The target was a type II toxin-antitoxin system RelE/ParE family toxin from Planomonospora.

Target sequence: MARYTVFLDHEAALAASAMPDRVLKEIVSVLGTLAEDPYPGSDMLDPEGPQTERLVVGESVVMTLVINESAHEINVLGVIWTG

Starting minibinder: MTYEEHVRALERRLEGSDLPIPIPRDPTFPEEKVRIFATAIRRLARSRDSRLRRAARLKARMLARVLARLR

A model of the two together, with the target as the first chain:
């Protein structure tokens, strides 16, 4: 089956570039799962907002995603290392 | 270090991953992304988890820097 194409947007890429390898590995692992289906593994960012704007709370990261369904893309807008 | 240098260094660290993760070279930050970041900041700031509240504060500082460069 076709996976979503996953992009790191500018602020997410800058943030990720400063993170240790173990945190990057978590990000890649989580994004790999989201690329198969981004909805079960994420929460709506805003319950009154569009379903395509998602929040992902991992073990050591928080990510903000926007899904473009017509392009079959996941755009990672932000990544924060929580410690 | 420039954005492009950060991106190239990150791409080298991601080599070997089974998931290709393209990183755009052209910096864009349209107004709709600002709303999305602001929404995320508010959501995280209300969390009972102190790590998420700290993440909200870090994200808010990043957003303020970005907004200052736009106007």
């Amino acid at each position: 089956m076709a996976r979503y194409t996953v992009f790191l947007d500018h602020e997410a890429a800058l943030a990720a570039s400063a993170m240790p390898d173990r945190v990057l590995k978590e990000i890649v692992s989580v994004l790999g799962t989201l690329a198969e289906d981004p909805y079960p593994g994420s929460d709506m960012l805003d319950p009154e907002g569009p379903q395509t704007e998602r929040l992902v709370v991992g073990e050591s990261v928080v990510m903000t995603l926007v899904i473009n369904e017509s392009a079959h893309e996941i755009n990672v807008l932000g990544v924060i290392w929580t410690g | 270090m420039t954005y492009e240098e950060h991106v190239r260094a990150l791409e080298r660290r991601l080599e070997g991953s089974d998931l290709p993760i393209p990183i755009p070279r052209d910096p864009t930050f349209p107004e709709e992304k600002v709303r999305i970041f602001a929404t995320a900041i508010r959501r995280l700031a209300r969390s009972r988890d102190s790590r998420l509240r700290r993440a909200a504060r870090l994200k808010a500082r990043m957003l303020a820097r970005v907004l200052a460069r736009l106007r």

Every structure and every effect on binding that follows was predicted by computer, not measured.

## Candidate 1: D18E+P27M+R35A

D18E+P27M+R35A likely made the binder looser than the starting design, which remained our parent sequence. Binder residue 18 still only grazed target R3, and M27 lay against target H10 as the proline had. In the binder's second helix, however, alanine gave up R35's salt bridge to target E53. That was a plausible cost, though the substitutions were not tested separately.

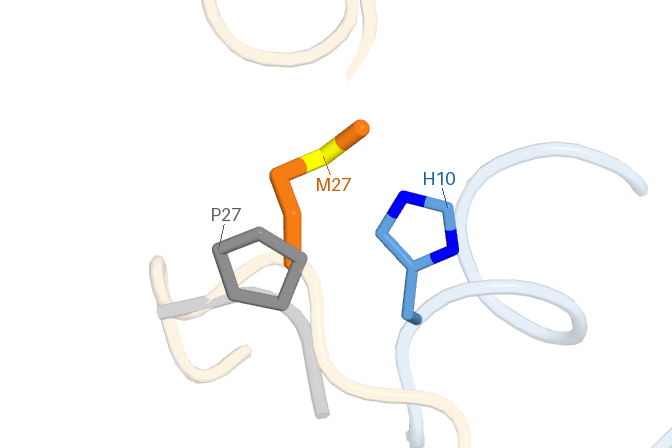
Binder P27M beside target H10, with the old side chain gray, the new one orange and the target residue blue. These views use one predicted model apiece and draw its polar contacts as dashes; the text goes by what most predictions agree on, which may be fewer bonds.

## Candidate 2: H6E

H6E in the binder's first helix was expected to lower affinity sharply. Yet glutamate, like histidine, touched target L14 and hydrogen-bonded to target S17, so the local contacts did not explain the drop. Farther away, binder I23 left target L8, and binder M62 left target E11. The parent sequence stood.

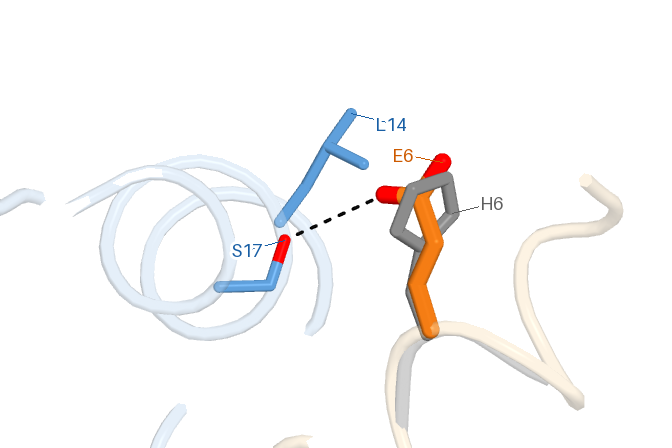
Binder H6E with target L14 and S17.

## Candidate 3: L44I

Under L44I, predicted affinity went down, and the substitution was dropped. From the binder's second helix, leucine had reached both L55 and V62 on the target, while isoleucine reached only V62. The side chains are the same size, but isoleucine branches closer to the backbone, so shape probably mattered at this hydrophobic patch.

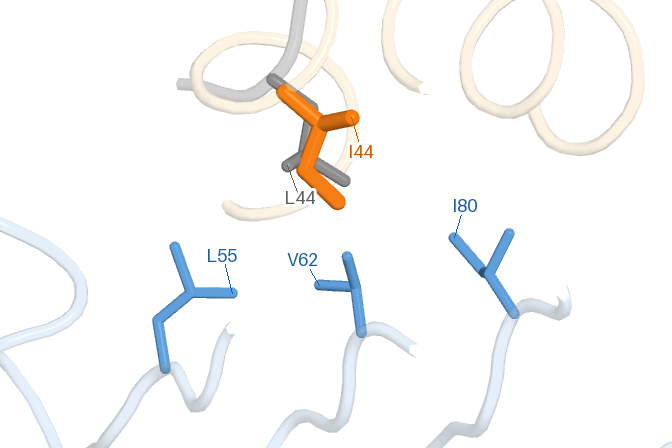
Binder L44I with target L55, V62 and I80.

## Candidate 4: P24R

Engineered into the parent sequence, P24R preserved modelled binding. In the binder's long loop, proline had only brushed target L8 and H10. Arginine rested on target F7 and D9, and its backbone hydrogen-bonded to that of L8. The richer contacts brought no clear benefit, so proline stayed.

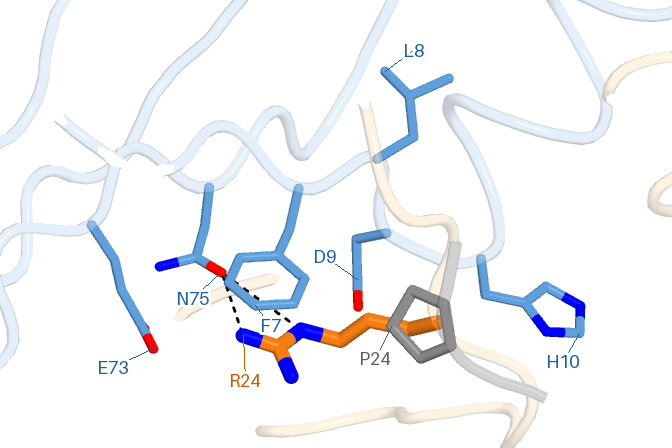
Binder P24R with nearby target residues, including F7, L8, D9 and H10.

## Candidate 5: R13D+L44H+L52V

Predicted engagement of the target by the R13D+L44H+L52V variant waned steeply, and the candidate was discarded. It could not be placed reliably, leaving us only the old contacts to reason from. Binder R13 had formed a salt bridge with target D21, which aspartate might repel. Binder L44 and L52 had covered target L55, V62 and V57, where a polar histidine and a shorter valine might fit poorly.

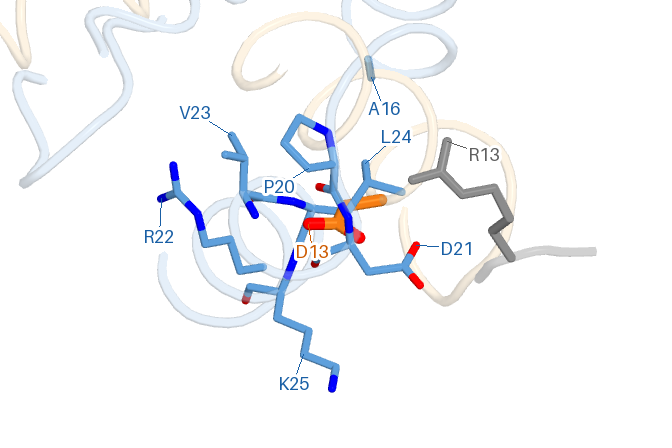
Binder R13D, laid onto the earlier design's pose, near target residues including A16, D21 and L24.

## Candidate 6: A55L

A55L likely made the binder neither tighter nor looser than the parent sequence, and was not kept. In the third helix, alanine already touched target I80, and leucine found no additional partner. Contacts elsewhere came and went. There seemed to be room for bulk here, but little reward for it.

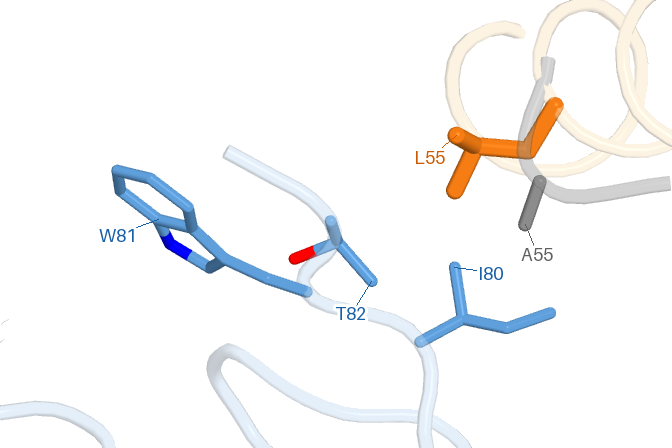
Binder A55L with target I80, W81 and T82.

## Candidate 7: P27N

P27N in the binder's loop was expected to raise affinity for the target. Asparagine kept proline's contact with target H10 and added a hydrogen bond to it, something a proline side chain cannot offer. That bond may have helped, as may a new contact between binder A40 and target L45. This candidate became the parent sequence.

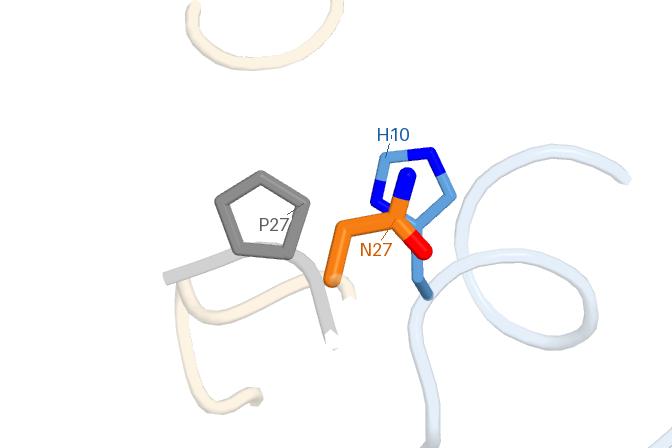
Binder P27N with target H10.

## Candidate 8: I36V

Under I36V, computed affinity fell below that of the new parent sequence, so isoleucine stayed. Valine, in the second helix, still met target E53, V66 and L77. Along that helix, though, binder A40 lost target L45 and binder L44 lost target L55. Perhaps the smaller side chain let the helix sit less snugly.

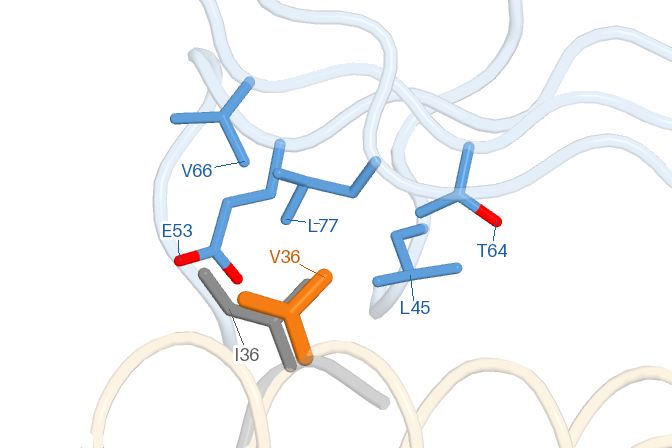
Binder I36V with target L45, E53, T64, V66 and L77.

## Candidate 9: I21D

Introduced into the parent sequence, I21D greatly loosened predicted binding and was rejected. This loop isoleucine had nestled against target V6 and L8, whereas aspartate found no lasting partner. Next door, binder P22 lost both target F7 and its backbone hydrogen bond to target L8. A charge facing that hydrophobic surface probably unsettled the whole stretch.

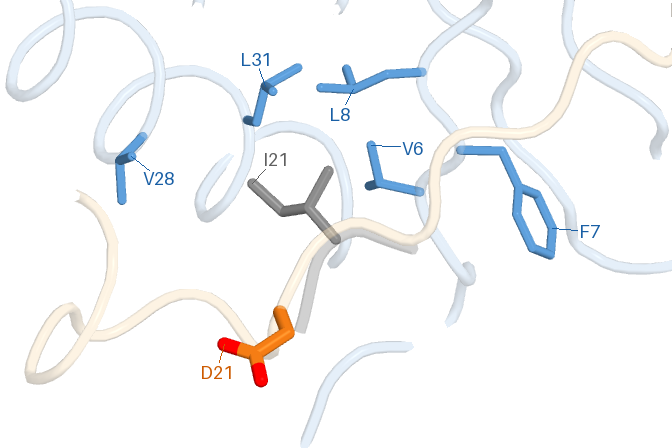
Binder I21D with target V6, F7, L8, V28 and L31.

## Candidate 10: R13Y+N27H+F37I

Modelled engagement by the R13Y+N27H+F37I variant waned markedly, and the parent sequence stood. Binder Y13 still touched target L24, but lacked arginine's salt bridge to target D21 and its hydrogen bonds to the backbone of target S17 and M19. Binder H27 abandoned target H10, while I37 kept phenylalanine's contact with target L77. The lost polar interactions offered a likely explanation, without singling out one substitution.

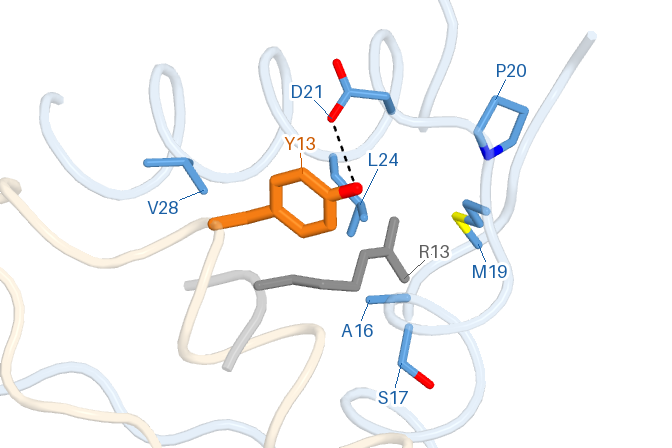
Binder R13Y with target residues including S17, M19, D21 and L24.

## Candidate 11: D18N

D18N likely gave a looser binder than the parent sequence, and was left behind. The loop aspartate had only skimmed target R3, and asparagine held no stable contact. Down the loop, binder I21 lost target V6, and binder P22 lost its backbone bond to target L8. Aspartate may have helped position the loop despite touching so little itself.

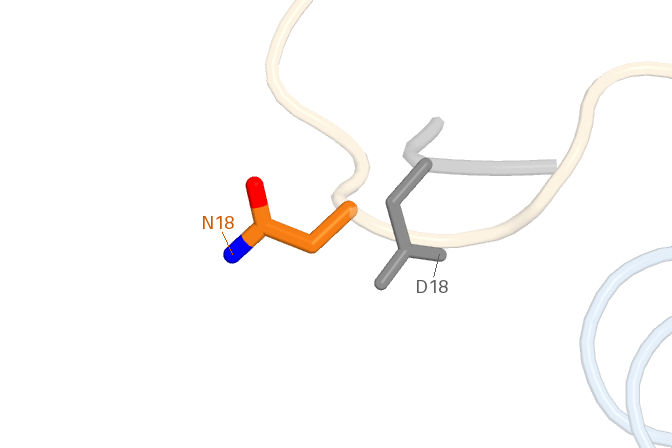
Binder D18N, with no target residue close enough to be drawn.

## Candidate 12: Y3L

Y3L in the binder's first helix was expected to lower affinity substantially, so tyrosine stayed. Its ring had spanned target H10 and L14, while leucine reached only H10. The loop also rearranged, with binder R25 replacing P22 as the backbone partner of target L8. The broad aromatic ring may have helped seat both helix and loop.

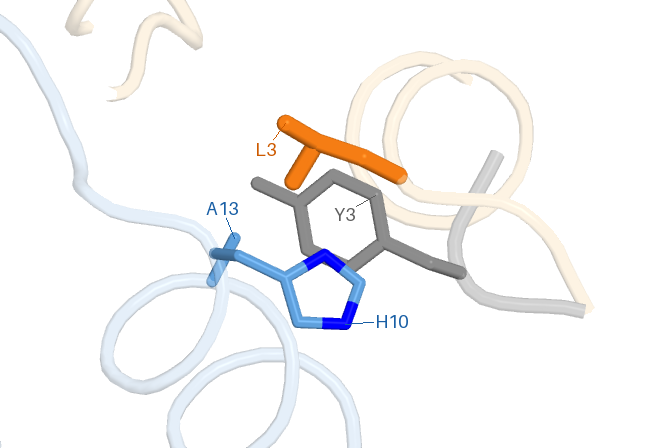
Binder Y3L with target H10 and A13, the old binder laid onto the new pose.

## Candidate 13: P22I

Under P22I, predicted affinity went up. This loop residue kept its contact with target F7 and its backbone bond to target L8, and added packing against target T5 and a backbone bond to target V6. Unlike proline, isoleucine has a backbone NH to donate, which plausibly extended the strand-like pairing. The parent sequence now carried P22I+P27N.

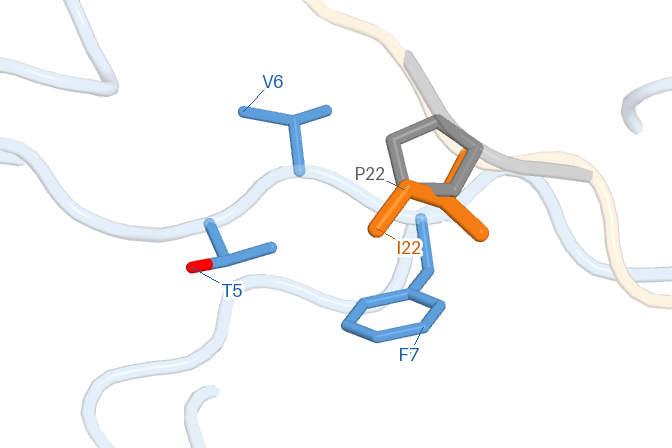
Binder P22I with target T5, V6 and F7.

## Candidate 14: T39R

Built into that parent sequence, T39R loosened modelled binding and was not retained. In the second helix, arginine kept threonine's contact with target L45 and added salt bridges to target D46 and E53. The contacts therefore did not explain the result, although exposed salt bridges do not always repay the cost of shedding water and immobilizing a long side chain.

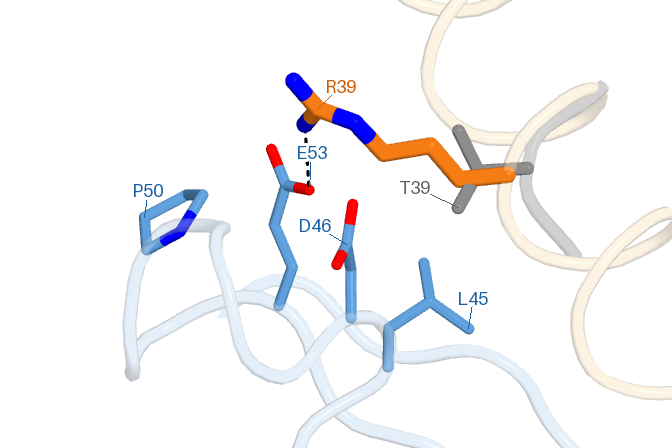
Binder T39R with target L45, D46, P50 and E53.

## Candidate 15: S17L

Predicted engagement by the binder's S17L variant persisted essentially unchanged, and serine stayed. In the loop, leucine settled against target V28, which serine had scarcely reached, but the backbone of binder D18 lost a hydrogen bond to target R3. The gain and loss may have cancelled.

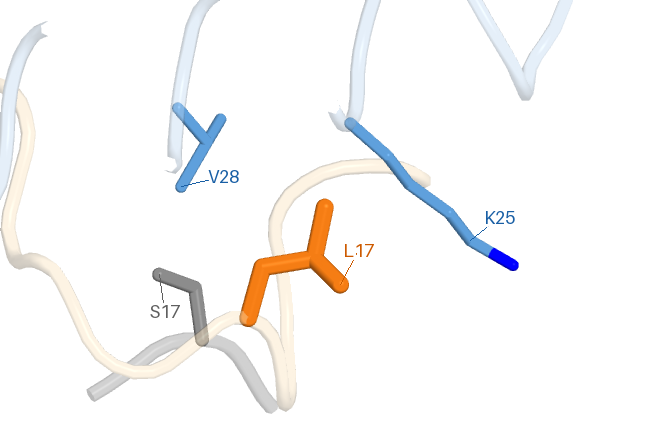
Binder S17L with target K25 and V28.

## Candidate 16: R51K

R51K likely left binding neither tighter nor looser, and the parent sequence kept arginine. In the third helix, lysine preserved the positive charge and the packing against target T82, but not the hydrogen bond to it. That bond apparently contributed little.

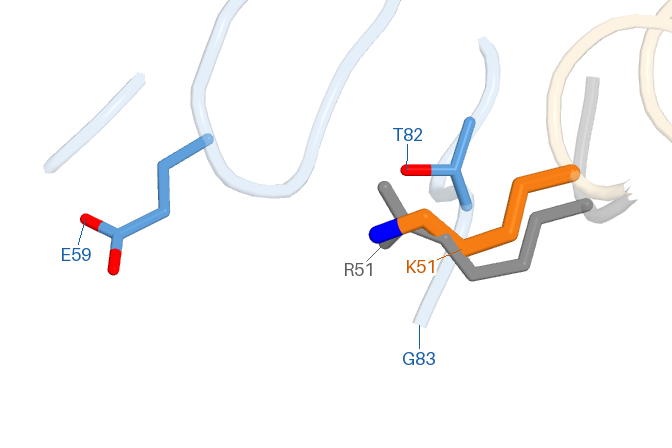
Binder R51K with target E59, T82 and G83.

## Candidate 17: I22P+N27P+K59M

I22P+N27P+K59M in the binder was expected to raise affinity, and became the parent sequence. Both original loop prolines had returned. Binder P22 gave up the backbone bond to target V6, and P27 lay against target H10, to which N27 had by then stopped hydrogen-bonding. Binder T28 gained hydrogen bonds to target D9.

In the third helix, M59 kept lysine's contact with target I80 and also reached target T64. A flexible, uncharged side chain probably suited that largely nonpolar spot better than a charged one.

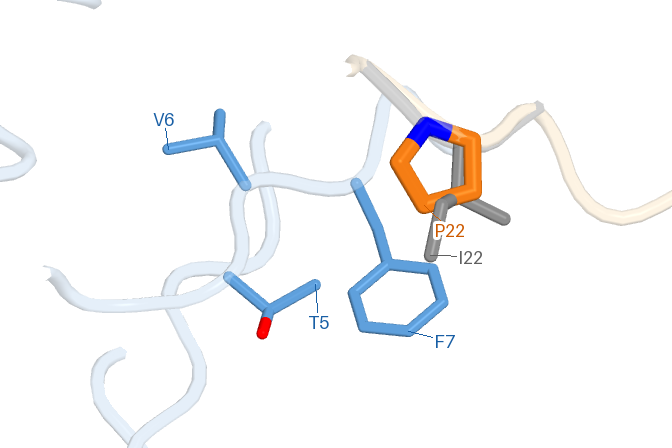
Binder I22P with target T5, V6 and F7.

## Candidate 18: H6W+I36M+R43M

Under H6W+I36M+R43M, computed affinity plunged, and the candidate was set aside. The binder shifted on the target. Its W6 met target L8, A13 and S17 instead of L14, and its M36 lost target T64. Binder R43 had formed a salt bridge with target D43, bonded to the backbone of target M44 and L45, and leaned on target L55. Methionine there merely touched target D46. Any of these changes could have contributed.

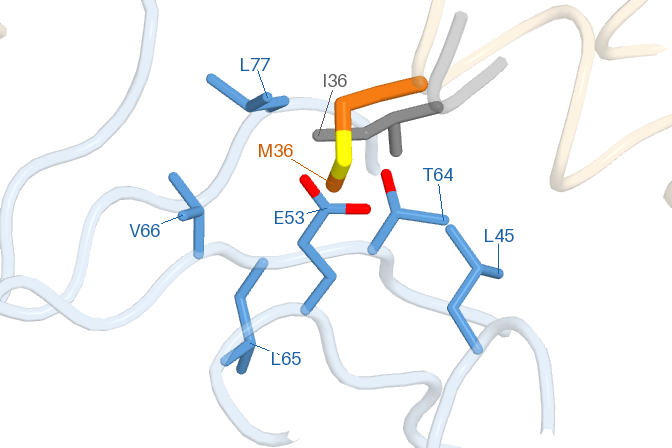
Binder I36M with target residues including L45, E53, T64 and L77.

## Candidate 19: R69S

Placed in the parent sequence, R69S preserved predicted binding but was not adopted. Near the end of the third helix, arginine had formed a salt bridge with target E11, and serine made no persistent contact. The bridge seemed dispensable, perhaps because other binder residues also engaged E11.

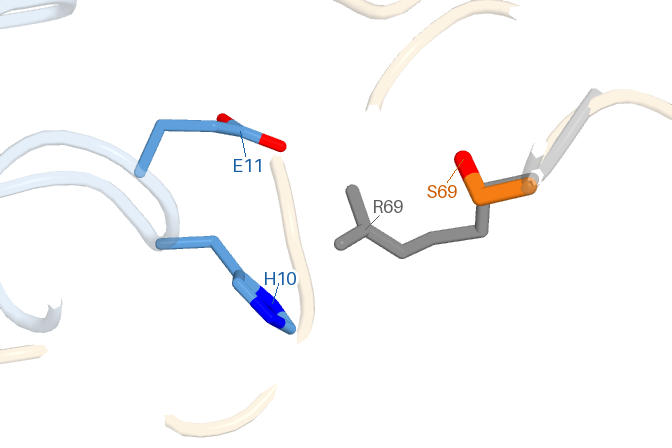
Binder R69S with target H10 and E11.

## The final design

The best design overall was candidate 17: MTYEEHVRALERRLEGSDLPIPIPRDPTFPEEKVRIFATAIRRLARSRDSRLRRAARLMARMLARVLARLR

It was predicted to bind far better than the starting design, with a confidently modelled interface. Because both loop substitutions had reverted, it differed from the start by K59M alone. That comparison let us credit the net gain to the methionine.

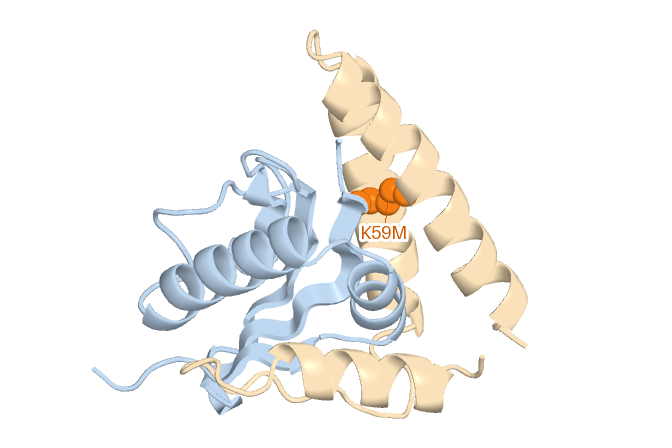
The final complex, with the target pale blue, the binder pale orange and the K59M side chain as orange spheres.

## What this target wanted

So what did the predictions favor? Most clearly, they favored methionine over lysine at binder position 59, against target T64 and I80. They also favored particular hydrophobic shapes on the binder: aromatic Y3 by target H10, I21 on target L8, I36 by target L77, and L44 on target V62. Histidine was much preferred to glutamate at binder position 6.

The favored designs kept binder arginines at 13, 35 and 43, facing target D21, E53 and D43 respectively, though these were only ever replaced alongside other residues. In the binder's loop, the predictions favored D18 and backbone pairing between position 22 and target L8. N27, and then I22, helped before M59 arrived, but neither was tried with it.

The predictions argued against a negative charge at binder position 21, smaller side chains at 3 or 36, altered branching at 44, and arginine at 39. They were largely indifferent to the substitutions tried at 17, 24, 51, 55 and 69. An added contact, even a salt bridge, did not by itself mean tighter predicted binding.